# Reading a nanobody interface on a DUF1433 domain protein, one replacement at a time

The target is a DUF1433 domain-containing protein from the Bacillus cereus group, and the binder is a nanobody, an antibody fragment made of a single domain. The complexes below are computer models, and every gain or loss in binding is a calculation, not a laboratory result. Residues are numbered sequentially along each chain shown.

Target sequence: MTIIIIFFIGWCKNENNKEEEIINKAKEETIQYFKKTEGIDVTITDHEFGPKDFQTISISGYVTNDKTKEFTASVQYANNYHIGSISTTKNLELKN

Starting design: QVQLVESGGGLVQAGGSLRLSCAASGYTGNIYETGWFRQAPGKEREGVAAMNPAGDNPLYADSVKGRFTISRDKGKNTVYLQMDSLKPEDTATYYCAARLYIRYGRFTYQWGQGTQVTVSS

Predicted structure:
């Protein structure tokens, strides 16, 4: 009985740490993507996990020093954090 | 507000194929992704496939990868799910869903009514 409870507690803690790791890595990859690909510094404002079966997280933010230029990037965290798609406001044009 | 209507469900033998359609009407300008979900009795609803309005970078659940294909017809605002090599485990109610962008990185879902897919062994 006690051993089973200990295993469940460790399992729950491991899952929470995994989610925080995914969030932080996805934010870092999004920032690096905009820096490397578009030459833009961005500020992250929010995240939202997609349906778990798709293994994606949406990372939202704006161009640093211009909050009117917003984006949301879909990050495939089970596919090397590949940026799958990006939605932007009309005043934010992406070359790529 | 977008409205979604699914069609194409039915009864099929294992190994067979079905093609589901999801027709969208109304306002579609805030659709971030359109996709398919399924739910069998007594189970949680699960994602099956999704794609963005441009039709690139489709997403699939591991359980259907290589067997199901999501596609779209831009002219008719219709998203399709081609389901091949069907298994009894694919039996479920299939729902079309649109992930709608609200603001500040928040989304909501608009759902179709569902279409039944039954795969017999």
């Amino acid at each position: 009985m006690t051993i089973i409870i200990i295993f469940f507690i460790g399992w729950c803690k491991n899952e929470n740490n995994k989610e925080e790791e995914i969030i932080n890595k996805a934010k870092e990859e999004t920032i690096q993507y905009f820096k490397k690909t578009e030459g833009i510094d961005v500020t992250i404002t929010d995240h939202e996990f997609g349906p778990k079966d798709f293994q994606t997280i949406s990372i939202s933010g704006y161009v640093t020093n211009d909050k009117t230029k917003e984006f949301t990037a879909s990050v495939q965290y089970a596919n090397n954090y590949h940026i799958g798609s990006i939605s932007t406001t009309k005043n934010l044009e992406l070359k790529n | 507000q977008v409205q979604l209507v699914e069609s194409g469900g039915g009864l099929v033998q294992a190994g067979g194929s079905l093609r589901l359609s999801c027709a969208a009407s109304g306002y579609t300008g805030n659709i971030y992704e359109t996709g398919w979900f399924r739910q069998a009795p007594g189970k949680e609803r699960e994602g099956v496939a999704a794609m963005n309005p441009a039709g690139d970078n489709p997403l699939y659940a591991d359980s259907v990868k290589g067997r199901f294909t999501i596609s779209r017809d831009k002219g008719k605002n219709t998203v399709y799910l081609q389901m091949d090599s069907l298994k009894p485990e694919d039996t479920a109610t299939y729902y079309c869903a649109a992930r709608l962008y609200i603001r500040y990185g928040r989304f909501t879902y608009q759902w179709g009514q569902g279409t039944q897919v039954t795969v017999s062994s």

In its modelled pose, the starting design sits on target strands rich in serine and threonine, beside a short helix holding Lys52, Asp53 and Phe54. From CDR1, binder Tyr32 lies against target Thr72, Ser74 and Ser87 and hydrogen-bonds to the backbone of Ser74. From CDR2, Ala50 and Leu59 cover Phe54, Leu59 also meets Thr56 and Gln76, and Asn57 reaches Gly84. From CDR3, Arg99 forms a salt bridge with Glu48 and a hydrogen bond to Ser58, while Phe107 rests on Glu48, Ser58 and Thr72. The framework helps too: Phe37 meets Pro51, and the backbone of Gly47 hydrogen-bonds to Asp53. Binder Glu46 lies near Asp53, a pairing of like charges.

1. What happens if three CDR3 residues change together, R99L + Y101R + Y104I? The predicted effect is strongly negative, and the starting design remains the running best. Arg99 had paired with target Glu48 and Ser58, while Tyr101 and Tyr104 made only light contact, near Glu70 and Thr72 and near Asp46. With all three changed, the model finds no placement it can trust. Leucine cannot replace arginine's charge, which may matter beside Glu48, but the three changes cannot be separated.

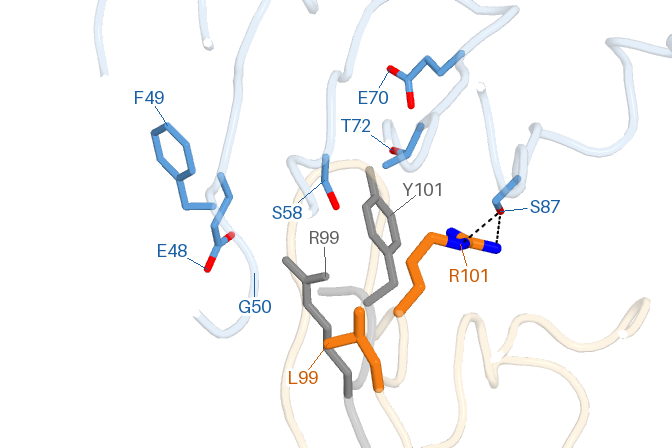
Close-up of R99L and Y101R, with the old side chains gray, the new ones orange and target residues in blue, including Glu48, Ser58, Glu70 and Thr72. Throughout, dashed lines are the polar contacts of just the one model drawn; the text goes by what most predictions agree on, which may be fewer bonds.

2. Could a polar but uncharged residue serve at position 99, in the combination L59M + R99Q + Y104L? Again the predicted effect is strongly negative, so nothing is carried forward. Leu59, in CDR2, had covered target Phe54, Thr56 and Gln76, and Arg99 had held Glu48 and Ser58. The new design has no dependable modelled pose. Glutamine keeps polarity but not the positive charge, a plausible contributor, though the other two replacements may share the blame.

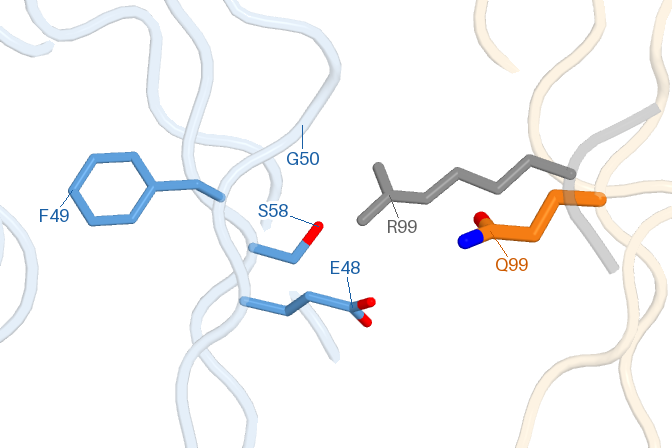
Close-up of R99Q, with the variant laid onto the earlier design's pose, near target Glu48 and Ser58.

3. What if the same glutamine comes with a larger CDR2 side chain and a new acid in CDR3, as N57Y + R99Q + Y104D? For this design too, the predicted effect is negative by a wide margin, and the running best stands. Asn57 had touched Gly84 and bonded to its backbone; Tyr104 had only brushed Asp46. No reliable pose remains to show what the new residues do. Removing a positive charge and adding a negative one looks unhelpful near Glu48 and Asp46, but the result does not judge any replacement alone.

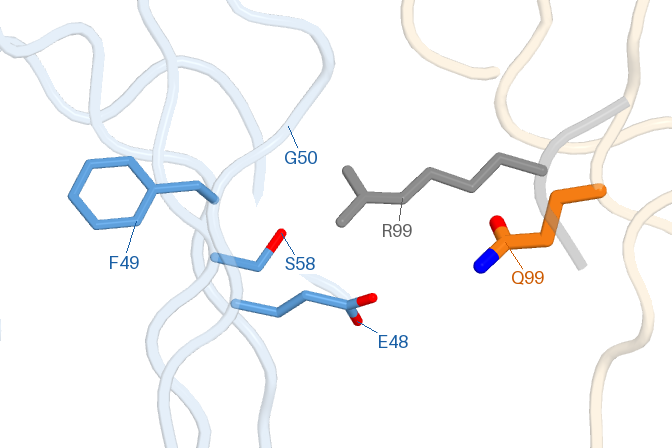
Close-up of R99Q, with the variant laid onto the earlier design's pose, near target Glu48 and Ser58.

4. Can the greasy contacts be reshaped with N52K + L59I in CDR2 and F107L in CDR3? The predicted effect is sharply negative, and the starting design is kept. Asn52 had made slight contact with target Ser85, Leu59 had covered Phe54, and Phe107 had lain across Glu48, Ser58 and Thr72. The modelled placement is now uncertain. Leucine lacks phenylalanine's flat aromatic ring, which may cost contact at 107, but this trio cannot show which change does the harm.

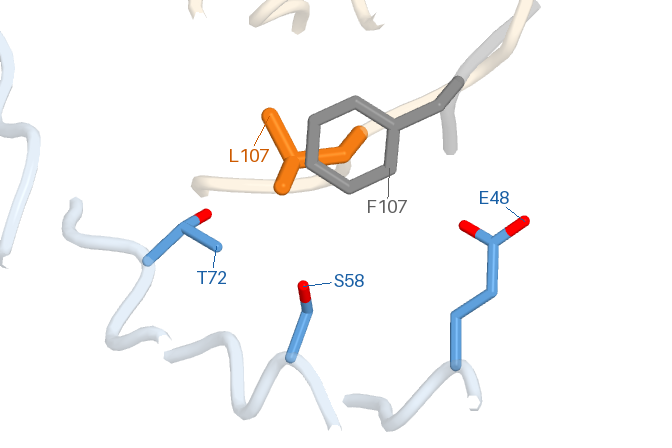
Close-up of F107L beside target Glu48, Ser58 and Thr72.

5. How does position 99 fare when it alone changes, with an aromatic residue, R99F? By itself, this replacement has a strongly negative predicted effect, and Arg99 stays. The arginine's salt bridge with target Glu48 and hydrogen bond to Ser58 have no counterpart in phenylalanine, and the model loses its confident pose. Here no other edit clouds the reading: a large side chain does not suffice, probably because this spot calls for charge or polar bonding.

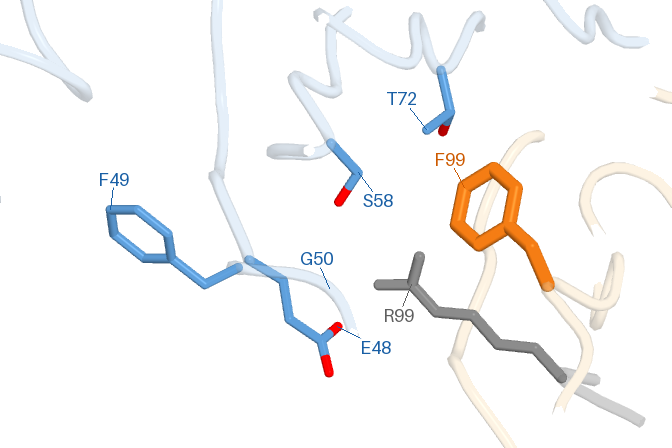
Close-up of R99F, with target residues including Glu48, Ser58 and Thr72.

6. Is there room for a side chain at CDR3 position 105, tested with G105N? The predicted effect is negative, and the drop is large; glycine is retained. Gly105 had only light contact with target Glu48 and Ser60, yet changing it leaves the model without a firm placement. Asparagine is much bulkier than glycine, so crowding is a possible cause, though the missing pose prevents a check.

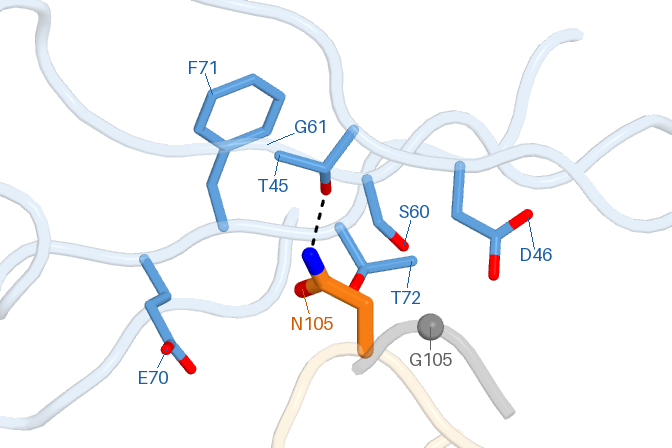
Close-up of G105N, with target residues including Asp46, Ser60 and Thr72.

7. What does the larger CDR2 side chain do without companions, as N57Y? Now the predicted effect is strongly positive, and Tyr57 joins the running best. Asn57 had touched only target Gly84; Tyr57 spreads over Gln76, Gly84 and Ser85 and hydrogen-bonds to Gln76. A broad aromatic ring with a polar hydroxyl plausibly suits this mixed surface. The earlier failure containing N57Y therefore probably owes more to its companions than to this tyrosine.

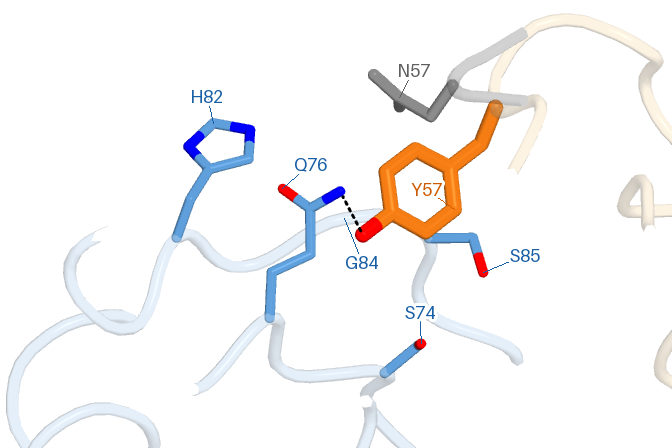
Close-up of N57Y, with target residues including Gln76, Gly84 and Ser85.

8. Can CDR1 and CDR3 change together through Y32N + Y101H + Y104M? The predicted effect is negative, plainly though not extremely, so all three are left behind. Tyr32 had covered target Thr72 and Ser87 and bonded to the backbone of Ser74; Asn32 only grazes Ser87. Met104 gains contact with Glu70, but His101 touches little, and Arg99 loses its salt bridge with Glu48. The smaller residue at 32 may give up useful surface, although the trio does not isolate it.

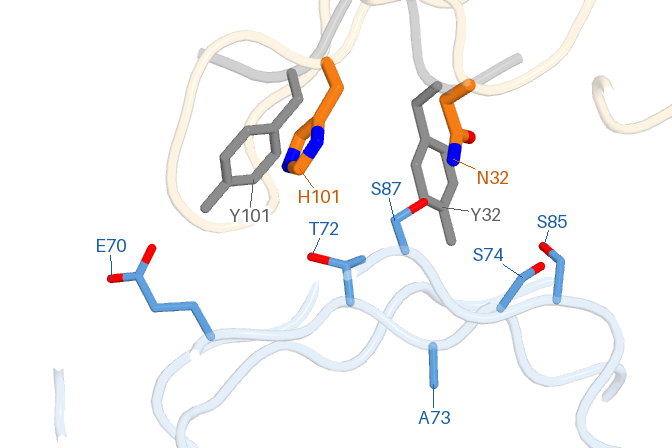
Close-up of Y32N and Y101H, with target residues including Thr72, Ser74 and Ser87.

9. Does a small swap in CDR1, N30S, matter? Surprisingly, the predicted effect is strongly negative, and Asn30 remains. Neither residue makes a lasting contact with the target, so the contacts offer no explanation.

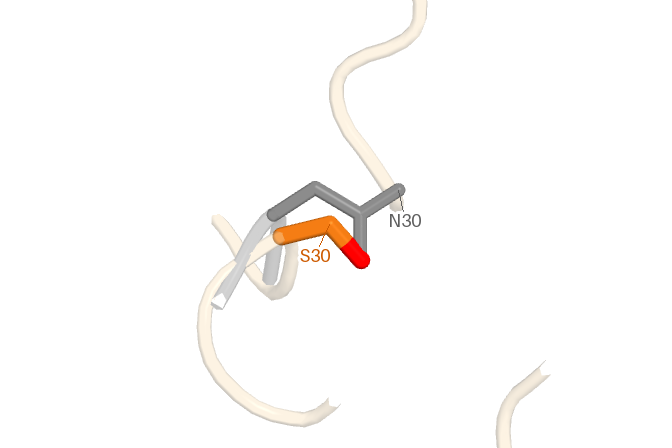
Close-up of N30S, with the old binder laid onto the new pose and no target residue near enough to be drawn.

10. What follows from rebuilding CDR2 with A50P + N52S + Y57N? A large negative predicted effect, and the running best is unchanged. Ala50 had rested on target Phe54, Asn52 on Ser85, and Tyr57 on Gln76, Gly84 and Ser85. The modelled pose is no longer dependable. Restoring Asn57 gives up the aromatic surface, but the starting design held its pose with that residue, so the other replacements or the combination probably contribute.

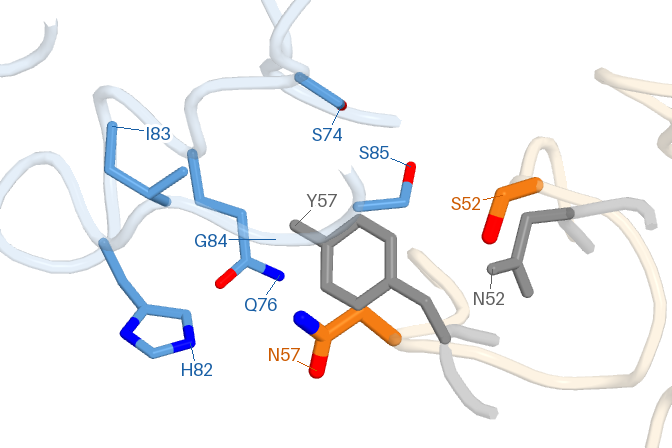
Close-up of Y57N and N52S, with the variant laid onto the earlier design's pose, near target Gln76, Gly84 and Ser85.

11. How does asparagine behave at CDR1 position 32 on its own, as Y32N? The predicted effect is negative to a clear but moderate degree, and Tyr32 stays. Asn32 gains a hydrogen bond to target Ser87 but loses the tyrosine's contact with Thr72 and its bond to the Ser74 backbone. Elsewhere, Tyr57 leaves Gln76 and Arg99 loses its salt bridge with Glu48. One new polar bond seems not to repay those losses in this setting.

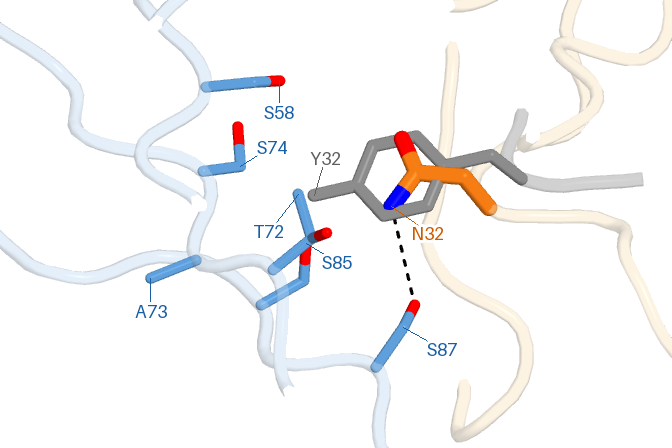
Close-up of Y32N, with target residues including Thr72, Ser74 and Ser87.

12. If asparagine is bulky at position 105, what about the smallest step up from glycine, G105A? Here the predicted effect is still negative, though less severely, and Gly105 is kept. Ala105 sits against target Asp46 and His47, more firmly than glycine's light touches on Asp46, Glu48 and Ser60. The added contact does not account for the loss.

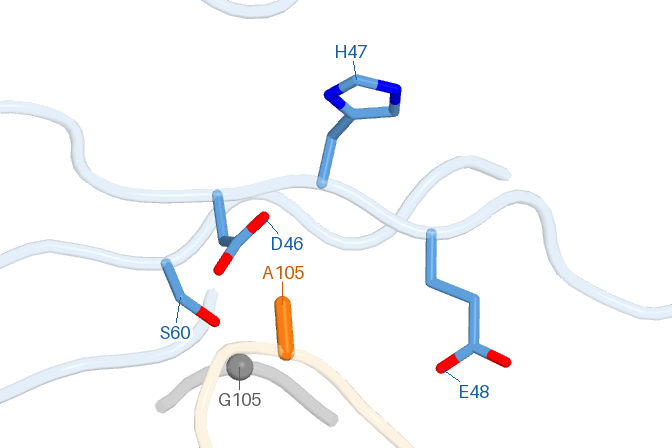
Close-up of G105A near target Asp46, His47, Glu48 and Ser60.

13. Would that alanine behave differently with new CDR3 neighbors, as Y101H + Y104M + G105A? Together they have a positive predicted effect, and all three are carried forward. Tyr104 had barely met Asp46; Met104 now covers target Glu70, Phe71, Thr72, Ser87, Thr88 and Thr89, while its backbone bonds to Thr72. His101 hydrogen-bonds to Ser87, and Ala105 rests on Asp46. Phe107 gives up its contacts with Glu48. Methionine's long, flexible, nonpolar side chain may explain part of the gain, but the credit belongs to the set.

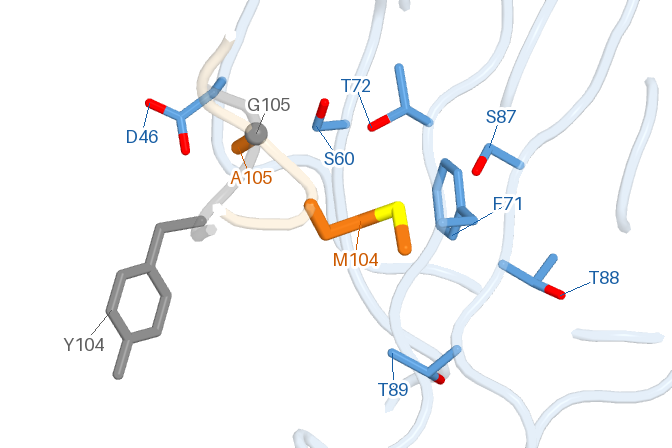
Close-up of Y104M and G105A, with the old binder laid onto the new pose, near target Asp46, Phe71, Thr72 and Ser87.

14. Since target Asp46 is acidic, would a positive charge improve the new position 105, with A105K? No: the predicted effect is negative, and Ala105 stays. Lysine does form the expected salt bridge with Asp46 and keeps its contact there. Lysine is longer and more flexible than alanine, so the cost of holding it in place may outweigh the attraction.

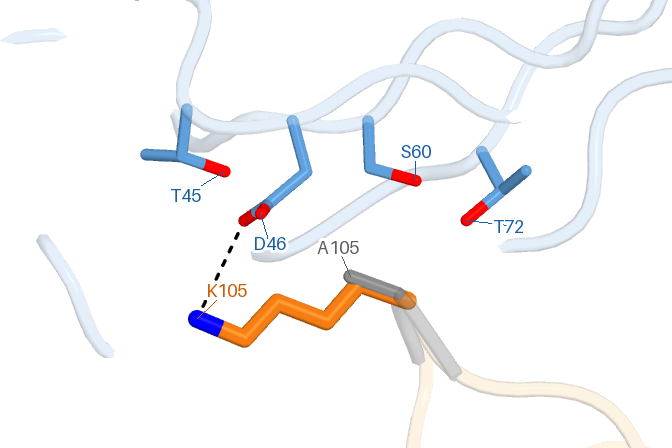
Close-up of A105K, with target residues including Asp46, Ser60 and Thr72.

15. What if all three loops change, through Y32L + Y57Q + F107Y? The predicted effect is strongly negative, and none is kept. Leu32 still covers target Thr72 and Ser87 but loses the bond to the Ser74 backbone. Gln57 shifts to His82 and Gly84, leaving Ser74, Gln76 and Ser85. Tyr107 actually gains contacts with Glu48 and Ser58 and a bond to Ser60, while Met104 loses Phe71 and its backbone bond to Thr72. Lost aromatic surface at 32 and 57 may matter; a longer contact list at 107 does not rescue the design.

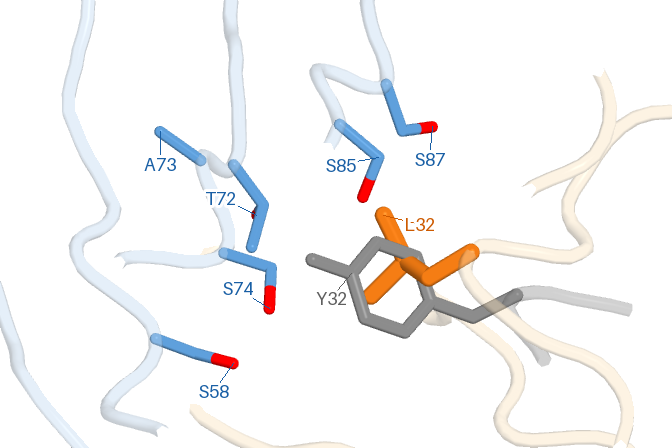
Close-up of Y32L, with target residues including Thr72, Ser74 and Ser87.

16. Does leucine at 32 fare better with different CDR2 partners, in Y32L + Y57N + L59Y? Once more the predicted effect is negative by a large margin, leaving the running best intact. Tyr32, Tyr57 and Leu59 had together covered much of the strand surface, with Leu59 also on target Phe54. No trustworthy pose survives their joint replacement. Tyrosine is bulkier and more polar than leucine, which may suit the Phe54 site poorly, but the blame cannot be divided.

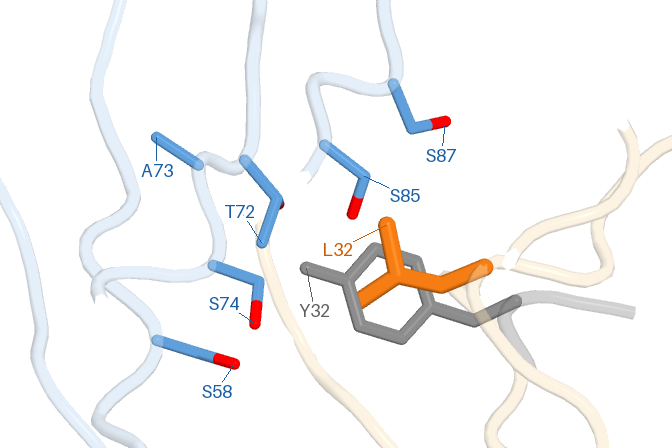
Close-up of Y32L, with target residues including Thr72, Ser74 and Ser87.

17. Can asparagine return at 32 alongside two residues without lasting target contacts, as Y32N + P58T in CDR2 + R103T in CDR3? This time the predicted effect is positive, and all three join the running best. Asn32 bonds to target Ser87 but gives up tyrosine's other contacts. Asn52 also leaves Ser85, Arg99 loses its salt bridge with Glu48, and His101 loses its bond to Ser87. Thr58 and Thr103 make no steady contact, so the interface does not explain the gain, and no single replacement earns the credit.

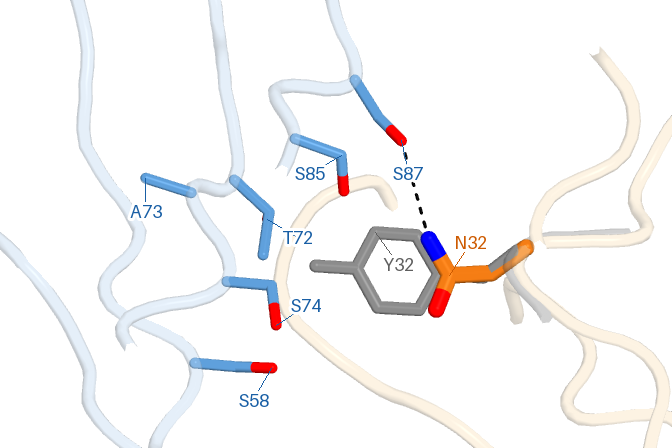
Close-up of Y32N, with target residues including Thr72, Ser74 and Ser87.

That running best is the overall best, with a predicted effect strongly positive relative to the starting design.

Final design: QVQLVESGGGLVQAGGSLRLSCAASGYTGNINETGWFRQAPGKEREGVAAMNPAGDYTLYADSVKGRFTISRDKGKNTVYLQMDSLKPEDTATYYCAARLHITMARFTYQWGQGTQVTVSS

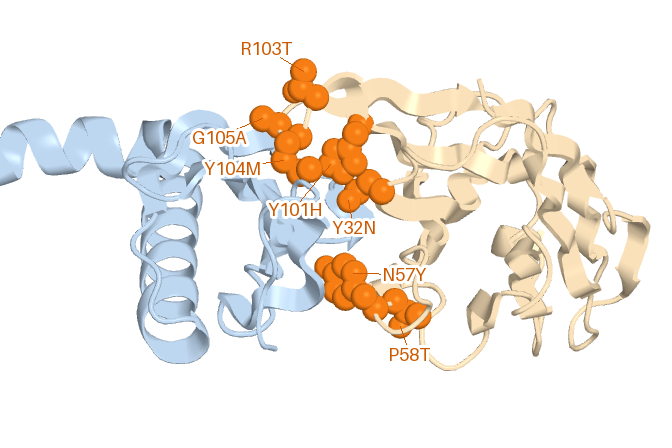
The whole final complex, with the target pale blue, the binder pale orange and the side chains that differ from the start shown as orange spheres.

What does this target want from a binder? The predictions favor a broad, mostly uncharged surface over its serine- and threonine-rich strands, with a few well-placed polar bonds. Binder position 57 gives the clearest lesson: tyrosine, tested alone, improves on asparagine, and in the final model it spans target Ser74, Gln76, Gly84 and Ser85. Position 104 appears to suit methionine, which reaches from Glu70 to Thr89, although its gain came with His101 and Ala105.

At 99, arginine is favored. Phenylalanine fails there alone, and leucine and glutamine fail in combinations. The final model keeps arginine's hydrogen bond to Ser58 without the salt bridge to Glu48, so that salt bridge is not essential. Near Phe54, small or nonpolar residues, Ala50 and Leu59, remain in place; every design that changed them did worse, always with other edits present. Phe107 likewise stays, still touching Thr72.

Position 105 favors something small: alanine works beside His101 and Met104 but not beside the original tyrosines, while asparagine and lysine each do worse in the settings tried. Position 32 depends on context. Tyrosine beats asparagine when that swap is made alone, yet asparagine belongs to the final design with Thr58 and Thr103.

The predictions advise against removing Arg99, putting bulk at 105, or adding a charge merely because an opposite one lies nearby. They also caution against counting contacts as proof of improvement, and against assuming that a residue far from the target, such as Asn30, is free to change.